The target is a ChrR-like cupin domain-containing protein from Rathayibacter, possibly just one domain of it.

Target sequence: MLNQSEHSVPVLFRTLANGGFGESALTFEPLTSDGRSGVEIHRLYTAAETGGSAAAVVRYLPGATAKTHRHTGHELIYVVSGELETEAGRHPAGSLLSLSPDSVHTPRSPLGCLALVVWEKAVQPL

Starting binder, a nanobody numbered sequentially along its chain: QVQLVESGGGLVQAGGSLRLSCAASGSISNILIMGWYRQAPGKQRELVATINNDDDTYYADSVKGRFTISRDNAKNTVYLQMNSLKPEDTAVYYCRHYILRGGKITSYWGQGTQVTVSS

The two are predicted to dock like this:
């Protein structure tokens, strides 16, 4: 008898054999803090739960922007699909950005993107 | 219920100009991103230009420098000024808006307007 852990393991998204993006259990809500326009978030864990760190899947709709403030902790951004633009250039799917504390950037996504973001020290409402 | 209605399409000679309009009506609360897309026969629909509620704009490389997106918030209308038109710009042009309502972001499409550029 298979145990319940196989049926309770959440799979949020997966790559299909044809290279597309598979079934998604993501439930997005608008994220409007820090001047964000057209940005949505699916929270994985929050600073309230952990005492500081957070992780989420963030979706930039086509034409979305954010005004980024300085982060006090490390930040990882993995671009899952689409393209993220920053001052360092265009970052297509498969790009991993490792942002040091106190870095500042102004992200945008003219074509839209989906990114995994991990914050060492997240600020509300993250 | 939101409706988007495009207008201003037509037949024009290469090198000419057209101005498209997209008027939004209905239960409009907060339009976040307004955009223009186009679809040529036998091709996939492609993004042409966007403008957000901070007036940040984006243009596809193929139209940059020739097309200008703008808006009039009092009329809930977005415009696409198309200059130096080429036959390759021939397509049905659609507006698409992302609107925040009741805590959700939903997109809406217009019915489209035909633009034909003759050589």
């Amino acid at each position: 008898m298979l145990n319940q852990s196989e049926h309770s393991v959440p799979v949020l998204f997966r790559t299909l054999a044809n290279g597309g993006f598979g079934e998604s259990a993501l439930t997005f809500e608008p994220l409007t803090s820090d001047g964000r326009s057209g940005v949505e978030i699916h929270r994985l864990y929050t600073a309230a739960e952990t005492g500081g760190s957070a992780a989420a899947v963030v979706r930039y709709l086509p034409g979305a922007t954010a005004k980024t403030h300085r982060h006090t902790g490390h930040e990882l951004i993995y671009v899952v699909s689409g393209e993220l633009e920053t001052e360092a250039g265009r970052h297509p799917a498969g790009s991993l950005l490792s942002l040091s504390p106190d870095s500042v950037h102004t992200p945008r996504s003219p074509l839209g993107c989906l990114a995994l973001v991990v914050w060492e020290k997240a600020v509300q409402p993250l | 219920q939101v409706q988007l209605v495009e207008s201003g399409g037509g037949l024009v000679q290469a090198g000419g100009s057209l101005r498209l309009s997209c008027a939004a009506s209905g239960s409009i609360s907060n339009i976040l991103i307004m955009g223009w897309y186009r679809q040529a026969p036998g091709k996939q629909r492609e993004l042409v230009a966007t403008i957000n509620n901070d007036d940040d704009t984006y243009y596809a490389d193929s139209v940059k420098g020739r097309f200008t997106i703008s808006r009039d918030n009092a009329k809930n209308t977005v415009y696409l000024q198309m200059n130096s038109l080429k036959p390759e710009d021939t397509a049905v042009y659609y507006c698409r808006h992302y609107i925040l309502r009741g805590g959700k972001i939903t997109s809406y499409w217009g019915q489209g307007t035909q633009v034909t550029v003759s050589s």

All structures here, and all verdicts on whether binding rises, falls or holds, are computed rather than measured.

Q: In the binder's CDR2, Asn52 hydrogen-bonds to the target's Thr65, and Tyr58 packs on the target's Pro110. What happens with Asn52 to Asp plus Tyr58 to Lys?

A: Predicted affinity decreases, and the mutant has no reliable placement on the target. Asp cannot donate a hydrogen bond as Asn can, and Lys offers proline no flat ring, so either mutation could be responsible.

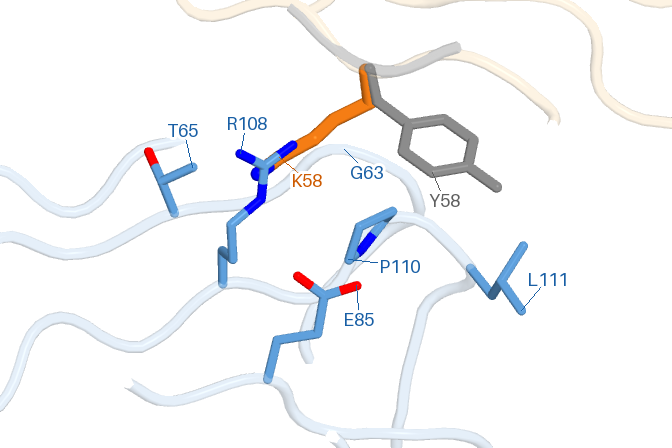
Tyr58 to Lys, laid onto the starting pose near Arg108, Pro110 and Leu111, with the old side chain gray, the new one orange and target residues blue. These views use one predicted model apiece and draw its polar contacts as dashes; some don't hold up in repeat predictions, and the text doesn't count them.

Q: In CDR3, Gly103 grazes the target's Pro30, while Ile105 rests on its Pro30, Glu40 and Leu61. How does Gly103 to Asp with Ile105 to Leu fare?

A: Computed binding goes down, and the pose becomes uncertain. Asp may restrict the loop or bring unwelcome charge, and Leu branches differently from Ile. The starting design remains the running best.

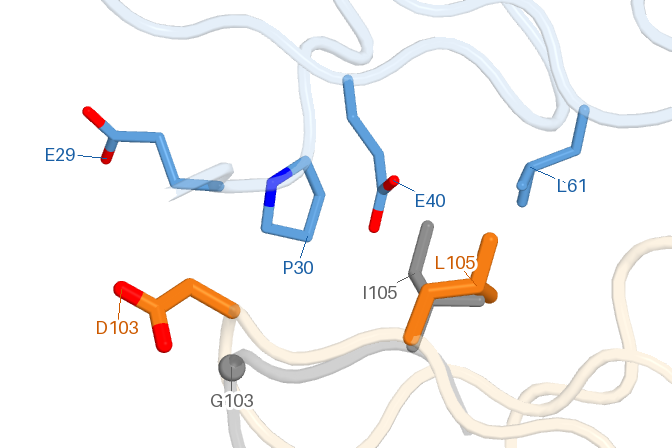
Gly103 to Asp and Ile105 to Leu, overlaid on the starting pose by Pro30, Glu40 and Leu61.

Q: What if Asn52 to Asp is paired with Tyr58 to Arg, again altering the contacts with the target's Thr65 and Pro110?

A: This is a predicted loss, with no dependable pose. Both mutants with Asp52 also put a positive charge at 58, near the target's Arg108, so the two possible causes remain entangled.

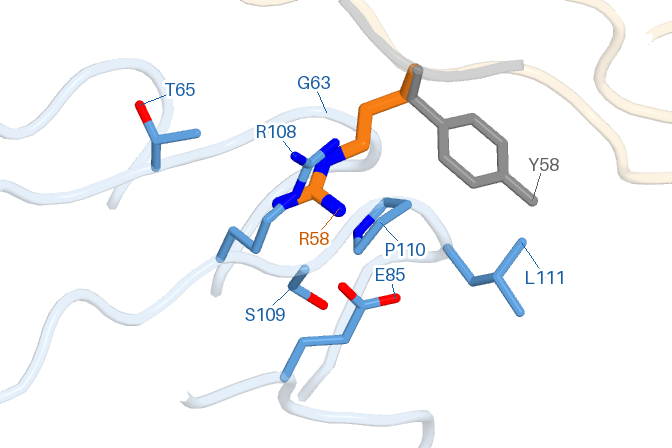
Tyr58 to Arg, overlaid on the starting pose near Arg108, Pro110 and Leu111.

Q: CDR3's Tyr98 lies against the target's Leu61 and Pro62. What does Tyr98 to Leu do?

A: It is predicted to diminish binding, and no convincing complex emerges. Leu is hydrophobic, but probably cannot cover this patch as a broad aromatic ring does.

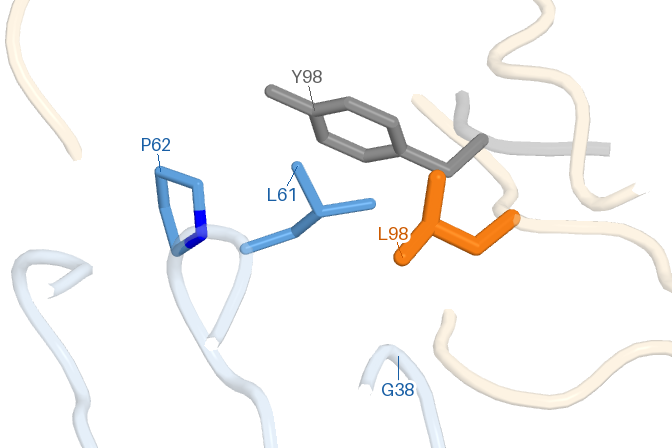
Tyr98 to Leu, with the target's Leu61 and Pro62.

Q: CDR1's Ile33 packs on the target's Gly63, close to where Asn52 bonds to Thr65. What comes of Ile33 to Leu with Asn52 to Gln?

A: Predicted affinity falls, leaving the binder's position unclear. Both mutations preserve chemistry while changing shape or reach, which suggests that at least one site needs a precise fit.

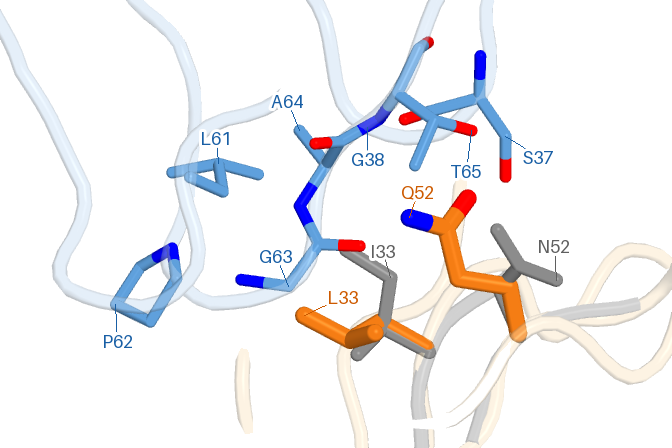
Ile33 to Leu and Asn52 to Gln, overlaid on the starting pose beside Gly63, Ala64 and Thr65.

Q: Leu100 in CDR3 leans on the target's Pro30. What is the effect of Leu100 to Val?

A: Computed binding drops, and the mutant does not settle into a clear pose. The shorter Val may fail to reach the proline.

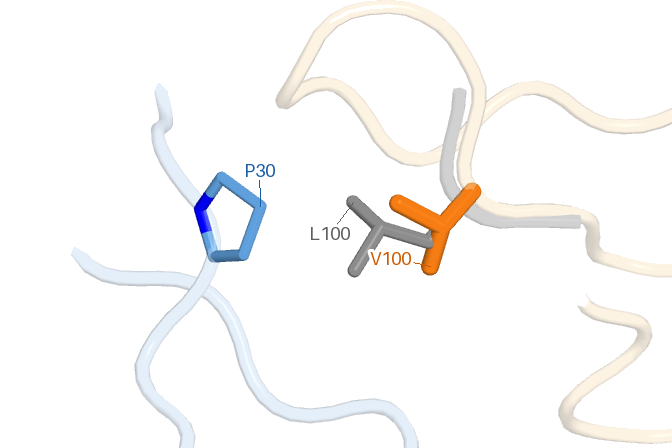
Leu100 to Val, with the target's Pro30.

Q: Tyr58 packs on the target's Pro110, and Tyr98 on its Leu61 and Pro62. What about Tyr58 to Phe together with Tyr98 to Phe?

A: The pair is predicted to boost binding and becomes the running best. Phe58 touches Leu111 as well as Pro110, while Phe98 keeps both contacts. These nonpolar patches plausibly suit rings without a hydroxyl, though neither mutation can be credited alone.

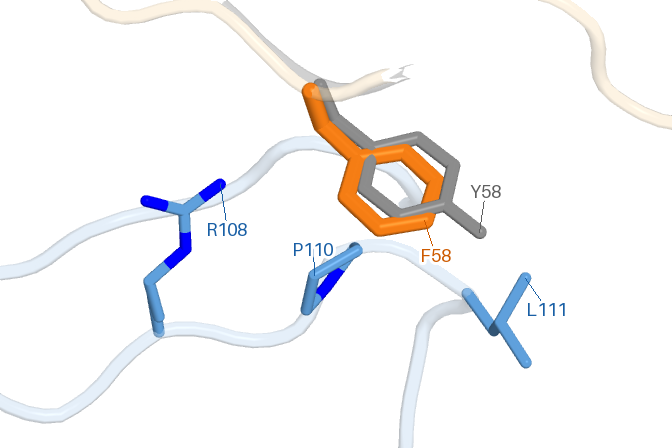
Tyr58 to Phe, with the target's Arg108, Pro110 and Leu111.

Q: Thr57 in CDR2 hydrogen-bonds through its backbone to the target's Arg108. How does Thr57 to Ile compare with the running best?

A: Predicted affinity increases, so Ile57 is carried forward with both phenylalanines. Ile57 itself makes no steady target contact, and the binder's Asp61 loses a salt bridge to the target's Arg90. However, Asn52 gains a hydrogen bond to the Gly63 backbone, and the binder's Asp56 now packs on Thr65. The benefit may be indirect, through how CDR2 sits.

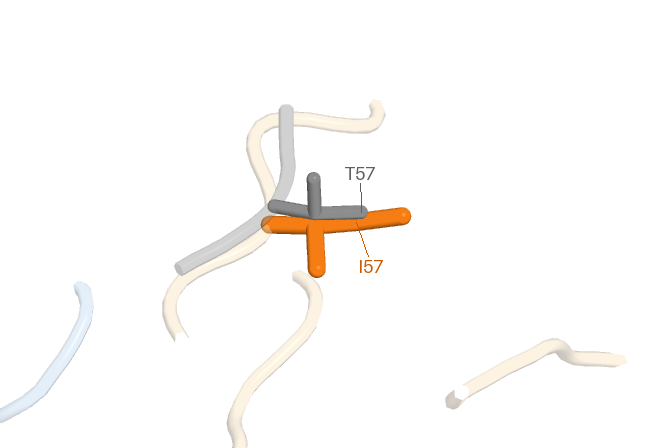
Thr57 to Ile, with no target residue close enough to be drawn.

Q: Asn52 now touches the target's Ser37 and hydrogen-bonds to Thr65 and the Gly63 backbone. What follows from Asn52 to Tyr?

A: The result is a large predicted loss, with no trustworthy pose. A bulky ring probably neither fits here nor reproduces the bonds of the small amide.

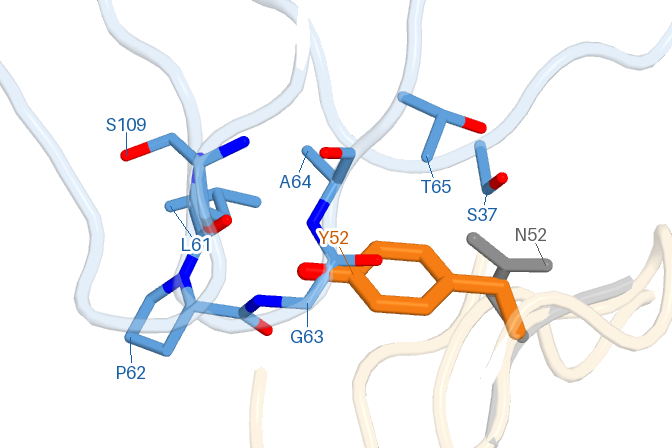
Asn52 to Tyr, overlaid on the running best's pose near Ser37, Gly63 and Thr65.

Q: Asp56 both packs on and hydrogen-bonds to the target's Thr65. What does Asp56 to Asn change?

A: Computed binding goes down. Asn56 still touches Thr65 but lacks the hydrogen bond, and Asn52 loses its bond to Gly63. The carboxylate, a stronger acceptor than an amide, may help hold this polar network together.

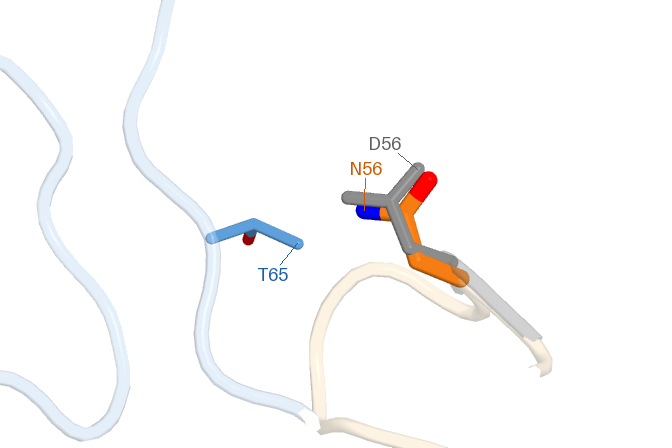
Asp56 to Asn, with the target's Thr65.

Q: Ile33 covers the target's Gly63 and Ala64, and Phe58 sits on Pro110. What results from Ile33 to Val with Phe58 to Tyr?

A: Predicted affinity decreases sharply, and the binding arrangement is unresolved. Val may leave a gap against the target's loop, while Tyr restores a hydroxyl removed earlier. Their separate effects are unknown.

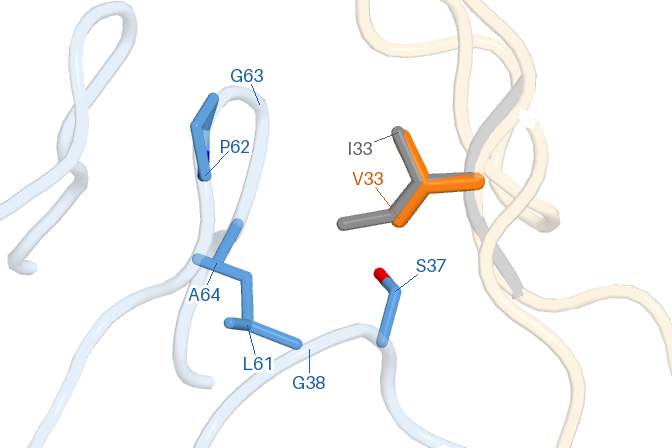
Ile33 to Val, overlaid on the running best's pose near Gly63 and Ala64.

Q: Ile105 contacts the target's Pro30, Glu40 and Leu61. How does Ile105 to Tyr turn out?

A: It is predicted to diminish binding greatly. Tyr105 keeps those contacts and adds packing and a hydrogen bond at Gly38, and the binder's Asp61 regains its salt bridge to Arg90. Yet Ile33 loses Ala64, and Asn52 loses its bond to Gly63. The larger ring may nudge the binder away from contacts that matter more.

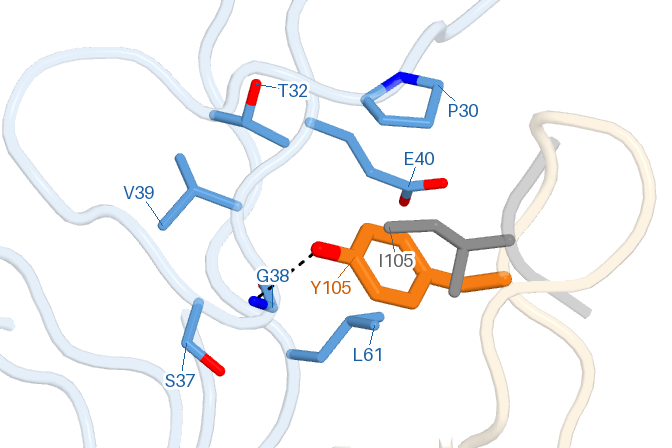
Ile105 to Tyr, with the target's Pro30, Gly38, Glu40 and Leu61.

Q: CDR2's Thr50 packs on the target's Gly63, and Asp56 engages Thr65. What happens with Thr50 to Ile plus Asp56 to Gly?

A: The mutant brings a predicted loss. Ile50 reaches Pro62 as well as Gly63, but Gly56 has no lasting target contact. Losing the Thr65 bond would fit the Asn56 result, although Ile50 could also contribute.

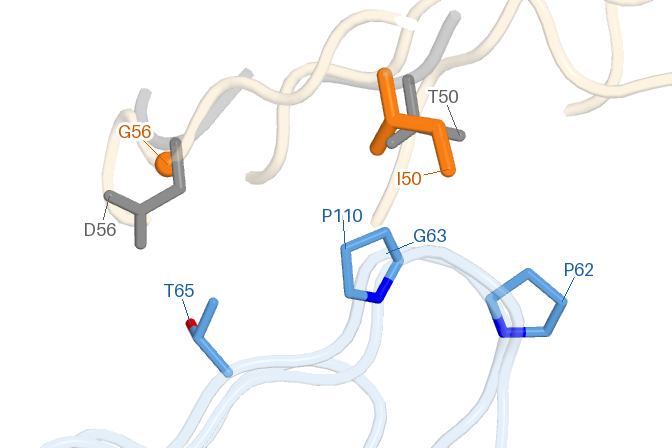
Thr50 to Ile and Asp56 to Gly, with the target's Pro62, Gly63 and Thr65.

Q: Arg96, at the base of CDR3, has no steady contact with the target. What does Arg96 to Phe do?

A: Computed binding falls steeply, and no credible pose is found. Direct contacts do not explain this; Arg96 may support the shape of CDR3.

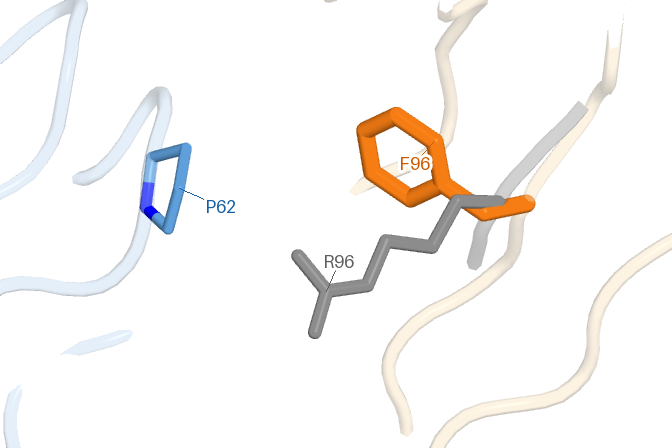
Arg96 to Phe, overlaid on the running best's pose near Pro62.

Q: CDR1's Leu32 only brushes the target's Thr32, Ser37 and Gly38. What is the outcome of Leu32 to Asp?

A: Predicted affinity decreases. Asp32 nonetheless packs on Ser37, hydrogen-bonds to it through both backbone and side chain, and bonds to the Gly38 backbone. These contacts do not account for the result, though stripping water from a charged group may cost more than they return.

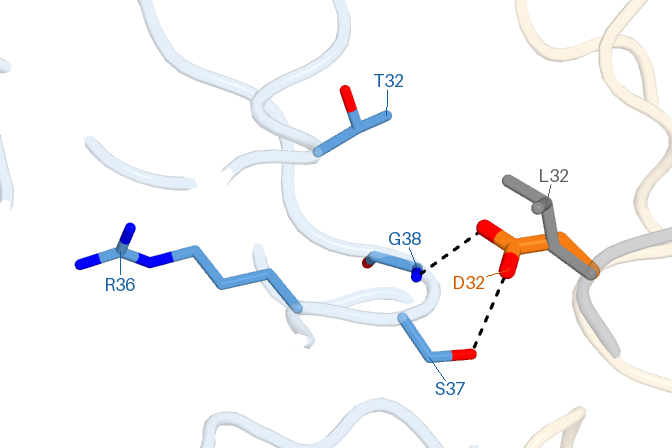
Leu32 to Asp, with the target's Thr32, Ser37 and Gly38.

Q: Phe98 rests on the target's Leu61 and Pro62. How does Phe98 to Val fare?

A: Computed binding goes down markedly, with the pose left in doubt. As with Leu at this position, a smaller aliphatic side chain probably cannot replace the ring's surface.

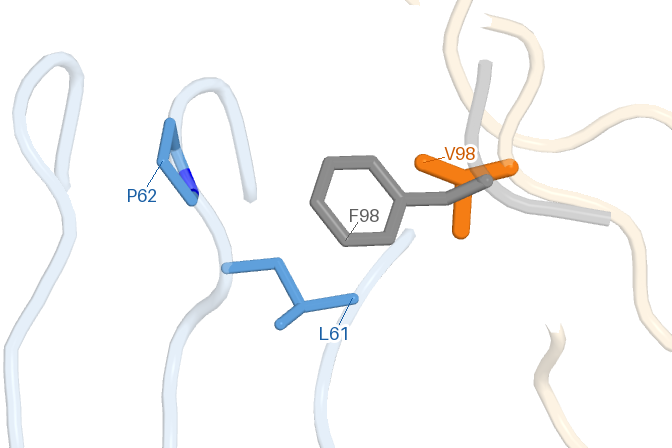
Phe98 to Val, with the target's Leu61 and Pro62.

Q: Asp54 in CDR2 forms a salt bridge with the target's Lys67. What comes of Asp54 to Leu?

A: This is a predicted gain, and Leu54 joins the running best. It gives up the salt bridge and packs along the target's Gly35, Arg36 and Ser37. A charge pair exposed to water often contributes little, so covering this loop may be worth more.

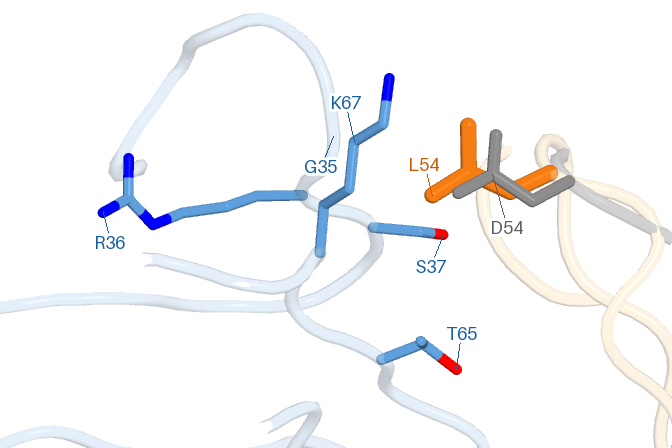
Asp54 to Leu, with the target's Gly35, Arg36, Ser37 and Lys67.

Q: Phe58 packs on the target's Pro110, and Phe98 on its Leu61 and Pro62. What about Phe58 to Leu with Phe98 to Met?

A: Predicted affinity drops heavily, and the binder has no well-defined placement. Both prolines lose an aromatic partner, a likely cause, though the loss cannot be divided between the mutations.

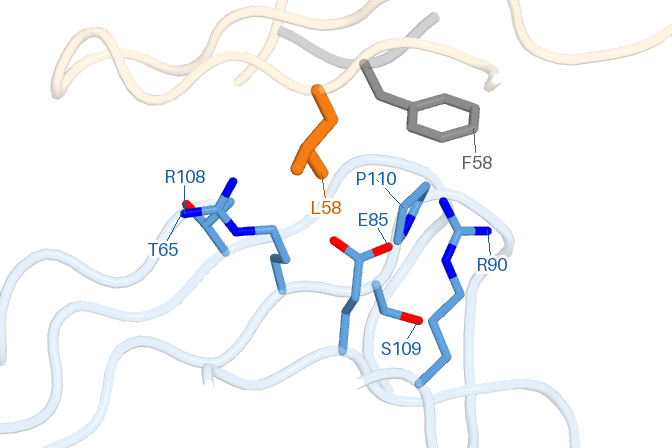
Phe58 to Leu, with the target's Arg108, Ser109 and Pro110.

Q: Which design is best overall?

A: It combines Asp54 to Leu, Thr57 to Ile, Tyr58 to Phe and Tyr98 to Phe. Its modelled interface is confident, and its predicted binding is far better than the starting design's.

Final sequence: QVQLVESGGGLVQAGGSLRLSCAASGSISNILIMGWYRQAPGKQRELVATINNLDDIFYADSVKGRFTISRDNAKNTVYLQMNSLKPEDTAVYYCRHFILRGGKITSYWGQGTQVTVSS

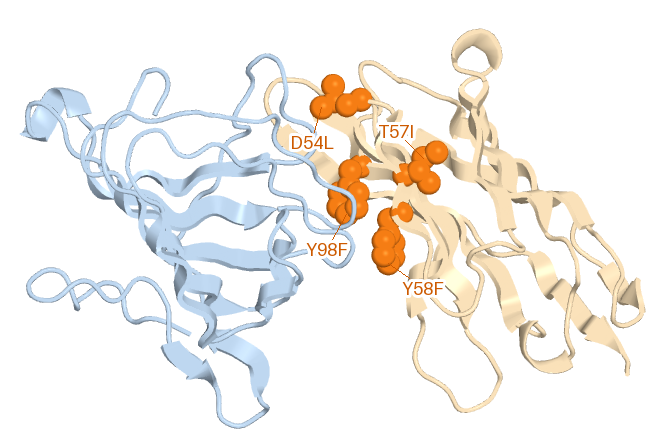
The final complex, with the target pale blue, the binder pale orange and side chains that differ from the start as orange spheres.

Q: What does this target want from a binder?

A: The predictions favor nonpolar cover for the target's prolines: Phe58 on Pro110, Phe98 on Leu61 and Pro62, and Leu100 and Ile105 on Pro30. They also favor keeping Ile33 along the target's Leu61 to Ala64 stretch and placing Leu54 against its Gly35 to Ser37 loop.

Around the target's Gly63 and Thr65, they favor short polar side chains: Asn52 bonds to both, while Asp56 bonds to Thr65 and, in the final model, forms a salt bridge with Arg108. Ile is preferred to Thr at 57, where the final model again shows a backbone bond to Arg108. The binder's Leu32 backbone and Asn53 bond to Ser37, Thr50 packs on Gly63, and framework Leu47 touches Leu111.

The predictions argue against removing the ring at 98, shortening Leu100, putting Tyr at 52 or 105, neutralizing Asp56, placing Asp at 32 or swapping Arg96 for Phe. Nonaromatic residues at 58 also fare poorly, though they appear only alongside other mutations. Overall, close packing that preserves the bonds to Gly63 and Thr65 is favored over simply adding hydrogen bonds or salt bridges.